# Fitting a nanobody to an acidic, aromatic sheet

How does a binder grip a surface where oily side chains lie among carboxylates? Covering the former is usually favorable, but burying the latter without polar partners is costly. The target here, a DUF2283 domain-containing protein from Chloroflexota, posed that problem across its strands and adjoining loops.

Target sequence: MQIDYDPQADAIYIRLRGGNVDDTREISKYIYVDVDKTGVPLGLEILFASHVLADKDMTSVTLNIGHSLQVTS

Starting nanobody: QVQLQESGGGSVQPGGSLTLSCAASGYTSSIDIMGWFRQAPGKENEGVAAIHIKSGITTYADSVKGRFTISRDNAKDTVYLRMNSLKPEDTAIYYCASRVKTDNPSANFDYWGQGTQVTVSS

This is the structural model for those sequences.
């Protein structure tokens, strides 16, 4: 998974997988999903991202990976 | 490659209207989004409005919603920004920009016009 930010355009793209974009569908204001011909999601697009995110600091992203599994067996 | 040229900027009084045009040329069939951005002196670029070419879905910044309208010509090579109820805060250089289709989509708006000045003052 790759996350891009264009500071001139204030746009975020979250690439889920490669492929040819056939259609773009609106999820909500500023947030769209690109799909291929079969409807498989390729990426998420956030336009005007500084209006979507609470922080305007676009220089960092935190990925929290959930708890390690506790195996009781 | 794509070339973008803006026109329609100028000076108006508060409450006035202007319509900006962005003419695209070159490999225009590759464009999947066209948008308008603005930069006031000493400030960062701000997204104003965008249109997804295939779907026709439009996006507006909250600061301009209800006042500005993005649209495109049926020929699909020109987009417009109709700006109504202009305020001094709208004073900026307005840029047209485009994102093109790729098999590896990204955030990048790779093609930008040179800008057109909009001035709102009494």
């Amino acid at each position: 998974m790759q996350i891009d930010y264009d500071p001139q355009a204030d746009a975020i793209y979250i690439r889920l997988r490669g492929g040819n974009v056939d259609d773009t569908r609106e999820i909500s204001k500023y947030i769209y999903v690109d799909v291929d011909k079969t409807g498989v999601p390729l990426g998420l697009e956030i336009l005007f991202a500084s209006h979507v995110l609470a922080d305007k600091d676009m220089t960092s992203v935190t990925l929290n990976i959930g708890h390690s599994l506790q195996v009781t067996s | 490659q794509v070339q973008l040229q803006e026109s329609g900027g100028g000076s108006v009084q508060p409450g006035g209207s202007l319509t900006l045009s962005c003419a695209a040329s070159g490999y225009t069939s590759s464009i999947d989004i066209m948008g308008w951005f603005r930069q006031a002196p000493g400030k960062e670029n701000e997204g104003v409005a965008a249109i997804h070419i295939k779907s026709g879905i439009t996006t507006y910044a909250d600061s301009v919603k209800g006042r500005f309208t993005i649209s495109r010509d049926n020929a699909k090579d020109t987009v417009y920004l109709r700006m109504n109820s202009l305020k001094p805060e709208d004073t900026a250089i307005y840029y047209c920009a485009s994102r093109v289709k790729t098999d590896n989509p990204s955030a990048n708006f790779d093609y930008w016009g040179q800008g057109t000045q909009v001035t709102v003052s009494s």

Nothing here was measured; every structure and outcome was computed. Residues are numbered sequentially along each chain, without an antibody numbering scheme. A script chose the replacements, which were always in the binder, and each round was built on and compared with the best design so far.

## Round 1: I57→L + T59→N

Taken as a whole, this variant was predicted to bind less tightly than the starting design. In CDR2, I57 had rested against target E26 and Y32, while T59 had touched target Y30 and F48 and hydrogen-bonded to Y32. The variant could not be placed reliably and was dropped. Asparagine may have suited those aromatic rings poorly, although neither replacement was tested separately.

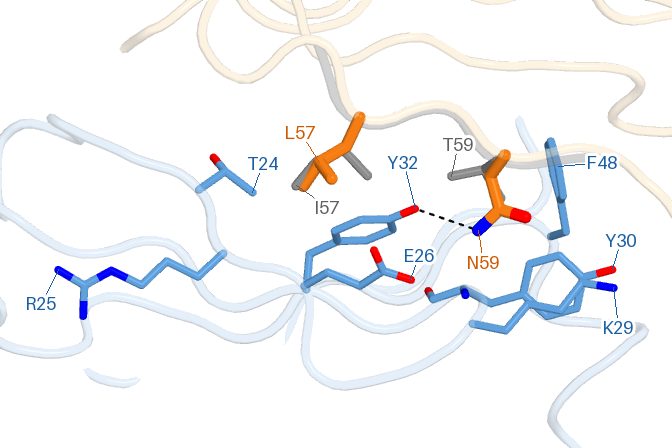
T59→N + I57→L near target E26, Y30, Y32 and F48, with old side chains gray, new ones orange and target residues blue. Here and below, any dashes link polar atoms that lie close in one sampled model; the text goes by what most predictions agree on, which may be fewer bonds.

## Round 2: S106→D + F109→G

The predicted result of these CDR3 replacements was a loss of binding. F109 had covered target A9 and L47, with its backbone bonded to D6, while S106 had grazed target D4, Y13 and R15. No dependable complex emerged. Glycine probably sacrificed nonpolar contact, and aspartate may have repelled target D4. Neither was kept.

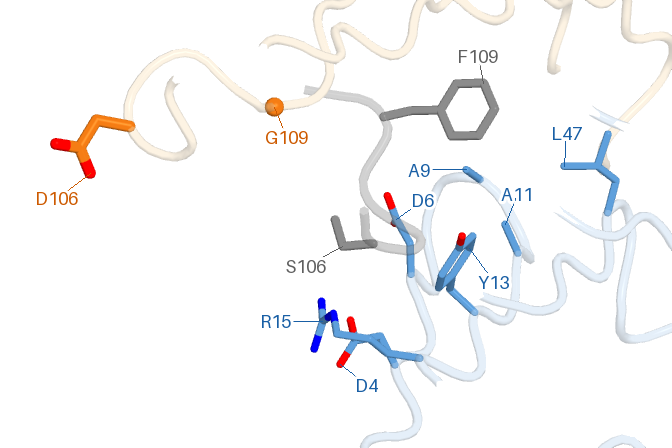
F109→G + S106→D, overlaid on the earlier pose, near target D4, D6, A9 and L47.

## Round 3: I57→V + R99→N + P105→A

In a word, the prediction was neutral. V57 still met target Y32 but lost E26, and N99 gave up salt bridges to target D34 and E45. A105 retained the backbone hydrogen bond to target R15 but left Y13 and V21. The contacts did not explain why these losses cost so little. The starting design stayed.

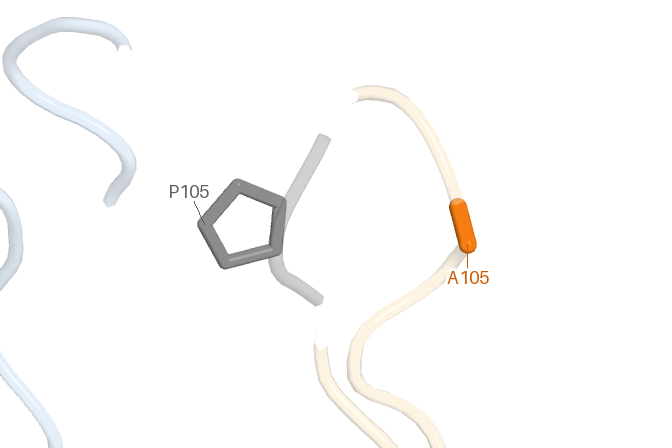
P105→A, with the old binder overlaid on the new pose and no target residue near enough to draw.

## Round 4: A50→I + H52→S

Computationally, this binder compared unfavorably with the best design so far and was set aside. H52 in CDR2 had lain against target T24 and Y32 and hydrogen-bonded to E45, while A50 had skimmed target L47 and F48. The new arrangement was uncertain, but serine may have been too short to replace histidine, or isoleucine too bulky.

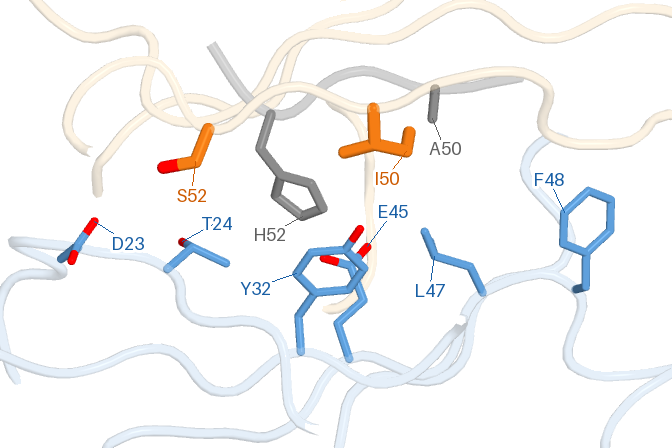
H52→S + A50→I near target T24, Y32, E45, L47 and F48.

## Round 5: D103→R + F109→I

The sequence containing this pair was predicted to bind more loosely and was discarded. D103 had only brushed target G19 and N20, whereas F109 had engaged target A9 and L47. No trustworthy geometry was obtained. Both replacements of F109 had now accompanied losses, hinting that its flat ring mattered.

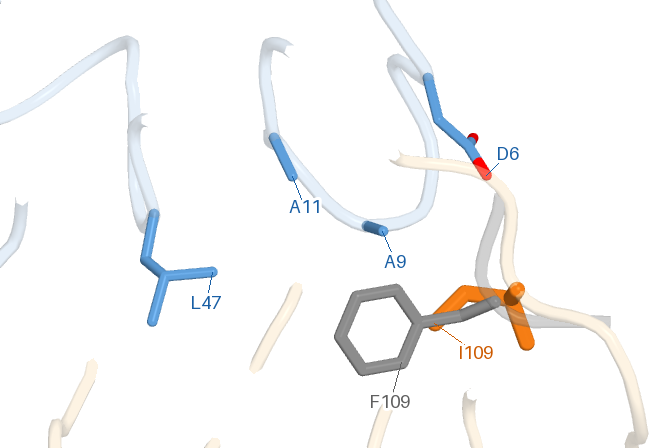
F109→I beside target D6, A9, A11 and L47.

## Round 6: I57→V + T102→I + N108→S

In predicted binding, this trio was on par with the starting design, which was retained. V57 again kept target Y32, I102 lost a faint contact with target G19, and S108 stayed marginally near target D6. Binder R99 lost its bridge to target D34, and binder P105 its bond to target R15, suggesting that neither link was essential.

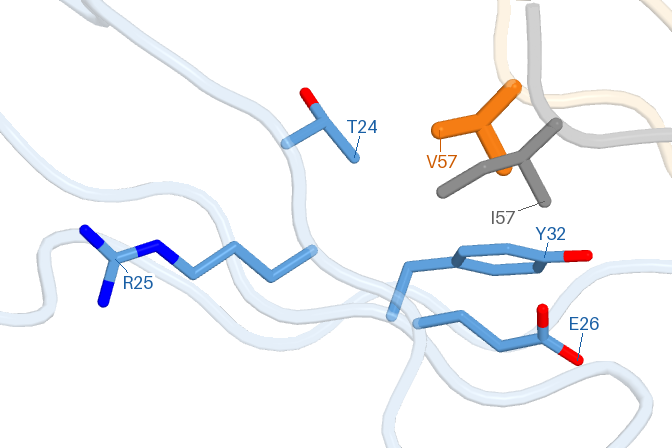
I57→V beside target T24, R25, E26 and Y32.

## Round 7: H52→V + N104→W + A107→M

Taken together, these replacements were expected to weaken binding, and none was kept. H52 had hydrogen-bonded to target E45 and N104 to target R15, while A107 had nestled among target D4, Y5, A11, I12 and Y13. The variant's placement was unresolved. Valine's side chain cannot hydrogen-bond, and methionine may have overfilled alanine's niche.

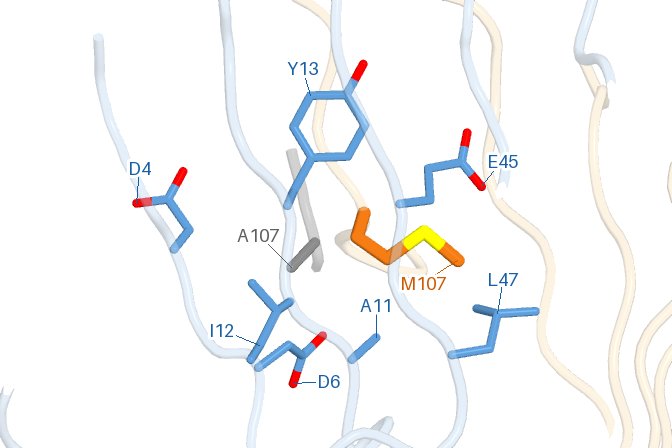
A107→M among target D4, A11, I12 and Y13.

## Round 8: R99→M + N104→V

Taking on these replacements left predicted binding about the same, so the starting design remained. M99 lost the salt bridges to target D34 and E45, and V104 lost the hydrogen bond to target R15. As in round 3, R99 seemed dispensable, perhaps because its bridges scarcely repaid the cost of stripping water from the charges.

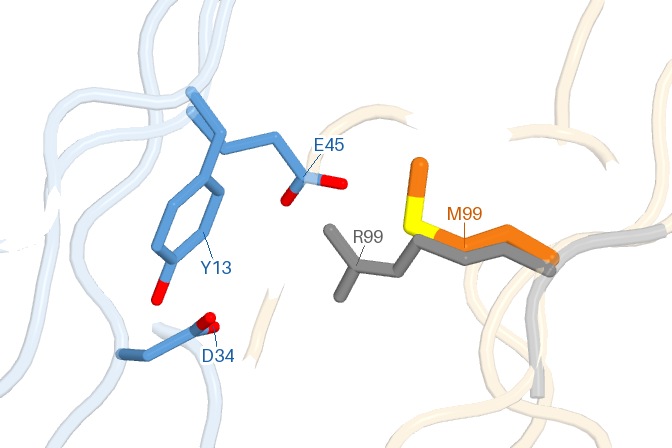
R99→M near target Y13, D34 and E45.

## Round 9: D103→W + P105→R

The computed verdict, in a word, was better. R105 preserved proline's contacts with target Y13 and V21 and its backbone bond to R15, while W103 only grazed target N20. Target L47 gained contact with binder T59 and lost it with binder F109. These shifts offered no clear explanation, although removing an acid and adding a base may have suited the acidic site. Both replacements were carried forward.

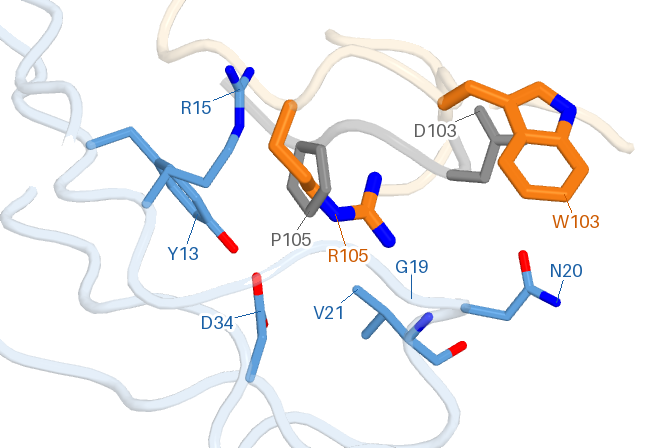
P105→R + D103→W near target Y13, R15, N20, V21 and D34.

## Round 10: K54→H + T59→I + S106→L

Computationally, this binder fared far worse than the round 9 design and was dropped. K54 had formed a salt bridge with target D22, T59 had hydrogen-bonded to target Y32 amid Y30, L47 and F48, and S106 had lightly touched target D4. No credible complex was found. Losing lysine's charge or threonine's hydroxyl could have contributed, as could leucine's bulk.

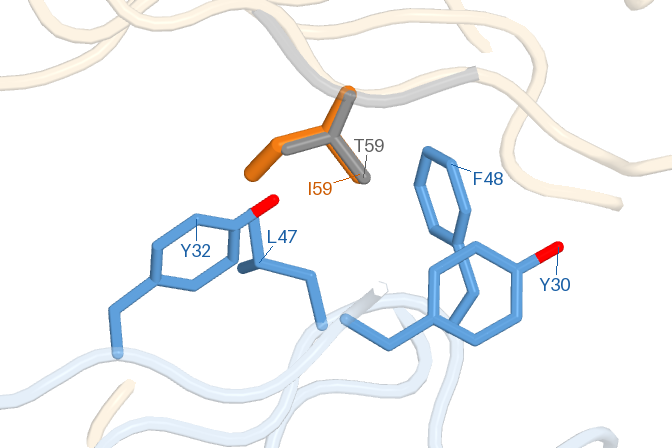
T59→I, overlaid on the earlier pose, among target Y30, Y32, L47 and F48.

## Round 11: I57→P + R99→K + A107→K

This sequence was predicted to bind far more loosely and went no further. I57 had leaned on target R25 and Y32, R99 had paired with target E45, and A107 had fitted against target D4, A11, I12 and Y13. The new contacts could not be established. Proline may have distorted CDR2, and lysine may have been too large at position 107.

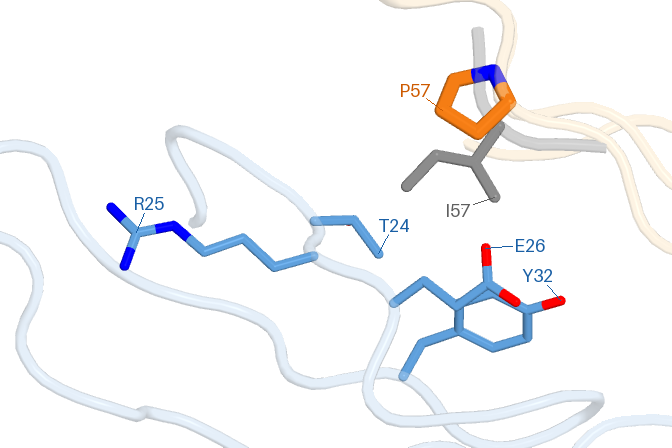
I57→P, overlaid on the earlier pose, near target T24, R25, E26 and Y32.

## Round 12: I57→L + N108→R

In modelled binding, this pair was superior to the best design so far, and both were kept. L57 added target E26 to its contacts with R25 and Y32. R108 lay at the fringe of target D4 and D6, where its charge may have helped. Binder T58 gained a backbone hydrogen bond to target Y32, although binder K54 lost its bridge to target D22. Leucine's presence here pointed suspicion at T59→N in round 1.

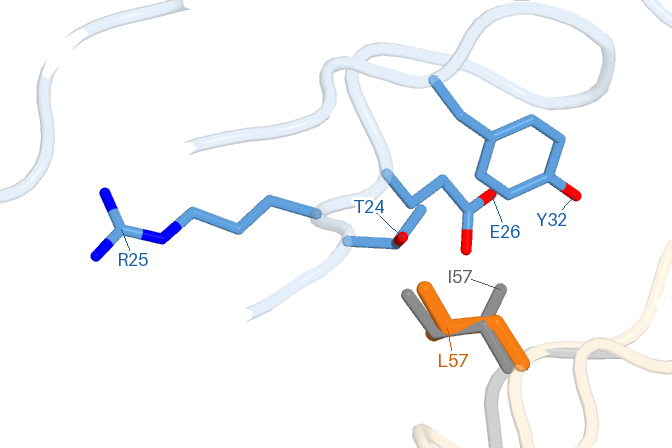
I57→L beside target T24, R25, E26 and Y32.

## Round 13: I33→H + K54→N

Taken as a pair, these were predicted to loosen binding relative to the round 12 design, which stayed. H33 in CDR1 gained a hydrogen bond to target E45, but N54 lost lysine's bond to the backbone of target D22 and found no lasting partner. That loss may have outweighed the gain.

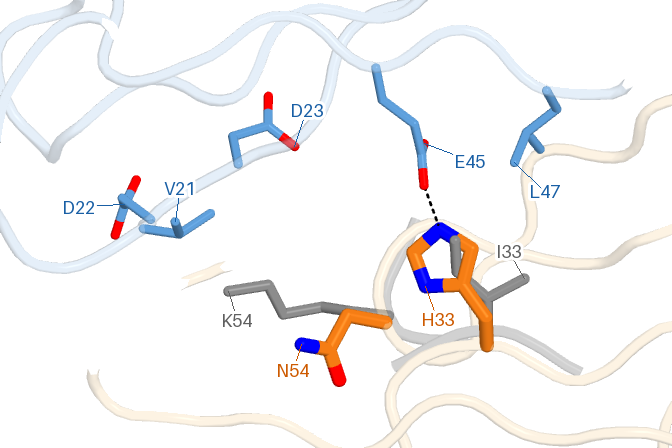
I33→H + K54→N near target D22, D23, E45 and L47.

## Round 14: L57→W + T59→W

The expected result of these tryptophans was a large loss of binding, and both were rejected. L57 had lain against target R25, E26 and Y32, and T59 against target L47 and F48. The variant had no well-defined position on the target. Two large rings probably crowded a surface that smaller side chains already fitted.

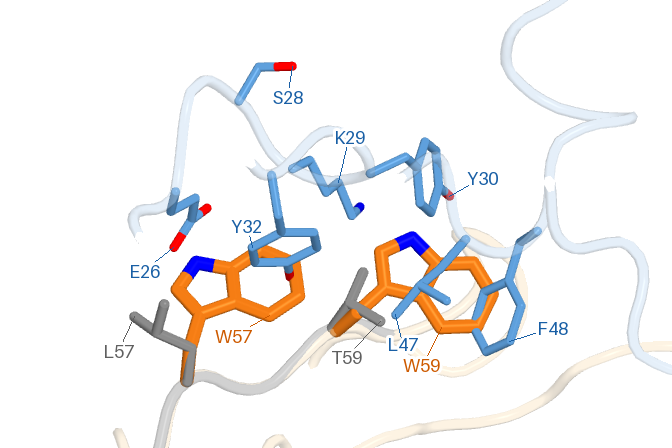
L57→W + T59→W, overlaid on the earlier pose, near target E26, Y30, Y32 and F48.

## Round 15: I33→L + N104→D + R105→Q

One word summed up this prediction: worse. L33 settled against target L47, and the backbone of D104 bonded to target R15. Q105 touched target Y13 and V21 but lacked arginine's hydrogen bonds to Y13 and to the backbones of target R17 and L42. Those losses, or a more negative CDR3 facing an acidic site, could have been responsible. The set was discarded.

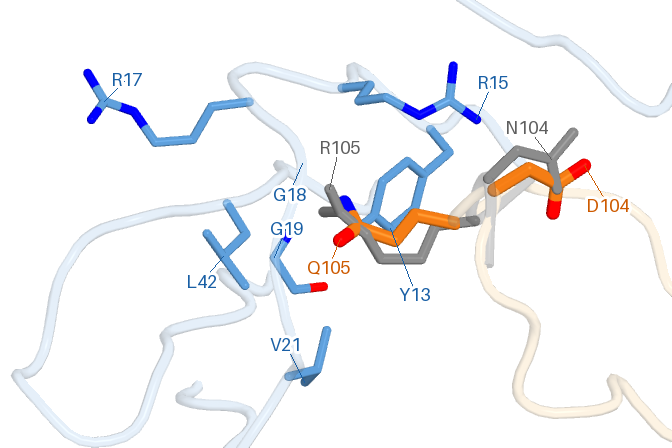
R105→Q + N104→D near target Y13, R15, R17, V21 and L42.

## Round 16: I33→R + S55→N

Computationally, this binder bound comparably to the best design so far and did not replace it. R33 formed a salt bridge with target E45 and reached Y32 and L47, while N55 bonded to the backbone of target T24. Binder H52, however, lost its bond to target E45 and its contact with Y32. Arginine may simply have taken over histidine's partners.

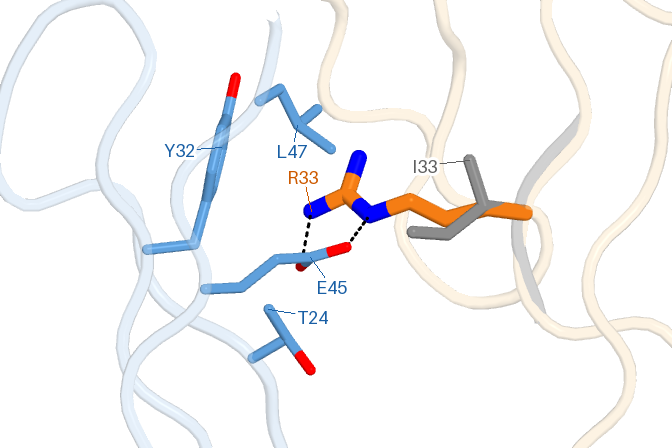
I33→R near target T24, Y32, E45 and L47.

## Round 17: I33→L + T58→L + S106→T

This sequence was predicted to bind more tightly, and all three replacements were carried forward. L33 and T106 turned glancing contacts with target L47 and D4, respectively, into close ones, while L58 preserved the backbone bond to target Y32. Binder K54 regained its bridge to target D22, and binder H52 and L57 met target T24. Snugger packing plausibly helped, even though R105 lost its bonds to target Y13, R17 and L42.

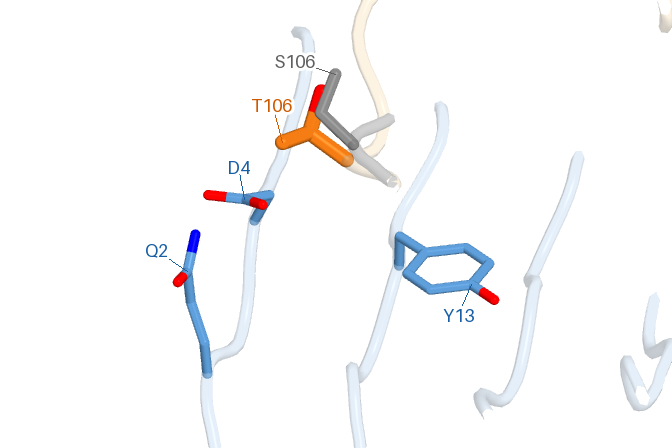
S106→T beside target Q2, D4 and Y13.

## Round 18: S55→Y + L57→E + L58→I

In predicted binding, this variant was far inferior to the round 17 design and was dropped. S55 had skirted target D23 and T24, L57 had spanned target T24, R25, E26 and Y32, and the L58 backbone had bonded to Y32. No reliable structure resulted. Glutamate may have repelled target E26, though the other replacements could also have hurt.

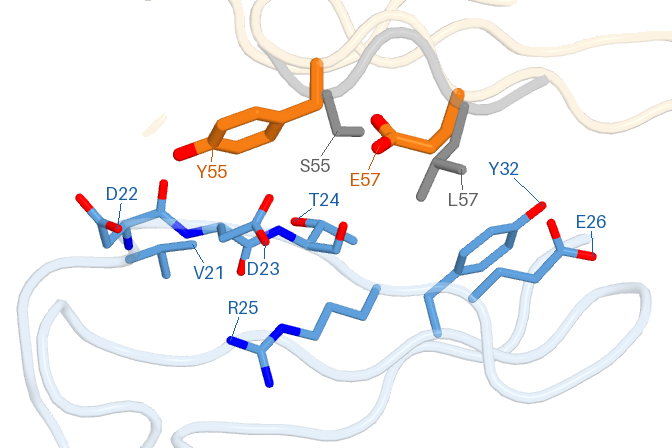
L57→E + S55→Y, overlaid on the earlier pose, near target D23, T24, E26 and Y32.

## Round 19: H52→R + L58→I

Taken together, these replacements were predicted to bind less tightly and were not kept. R52 retained target T24 and Y32 and formed a salt bridge with E45. However, I58 lost the backbone bond to target Y32, and binder L57 withdrew from target T24, R25 and E26. The longer arginine or the β-branched isoleucine may have shifted CDR2.

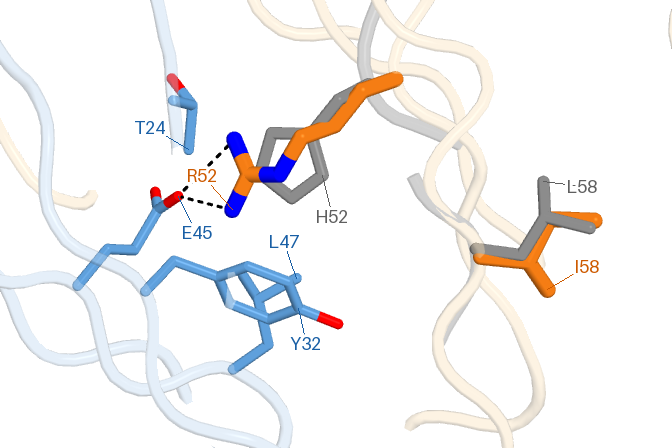
H52→R + L58→I near target T24, Y32, E45 and L47.

## The final design and what the target wants

The round 17 design was the best overall, with predicted binding far better than at the start and moderate confidence in its modelled interface. It carried I33→L + I57→L + T58→L + D103→W + P105→R + S106→T + N108→R.

Final sequence: QVQLQESGGGSVQPGGSLTLSCAASGYTSSIDLMGWFRQAPGKENEGVAAIHIKSGLLTYADSVKGRFTISRDNAKDTVYLRMNSLKPEDTAIYYCASRVKTWNRTARFDYWGQGTQVTVSS

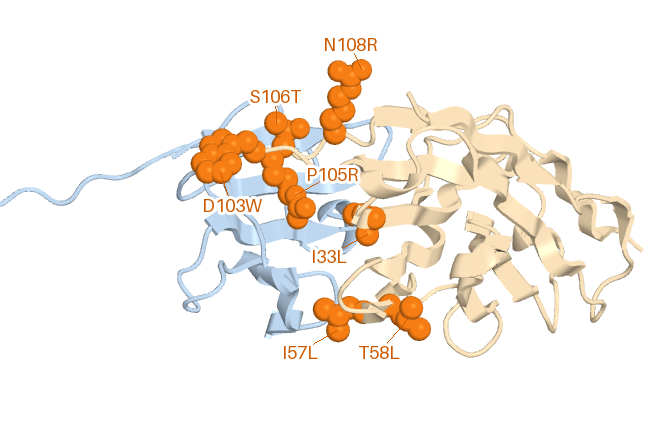
The final complex, with the target pale blue, the binder pale orange and side chains that differ from the start as orange spheres.

Because replacements always came in groups, preferences at single positions remain inferences. Around target Y32, L47 and F48, the predictions favored medium-sized nonpolar side chains: leucine at binder positions 33, 57 and 58, the last bonding to Y32 through its backbone. They also favored keeping the polar links from binder H52 to target E45, K54 to D22 and T59 to Y32.

In CDR3, they favored a more positive loop that fitted closely. In the final model, W103 covered target G18 to N20, R105 lay on target Y13 and bridged to D34, and T106 met target D4, with R108 adding charge. Small A107 and aromatic F109 were retained, as were framework F37 and W112 beside target A9. R99 appeared more replaceable.

The predictions argued against bulk at 107, paired tryptophans at 57 and 59, proline at 57, and new acids facing this acidic site. They gave no net reward to new bonds with target E45 when existing CDR2 contacts were lost along the way.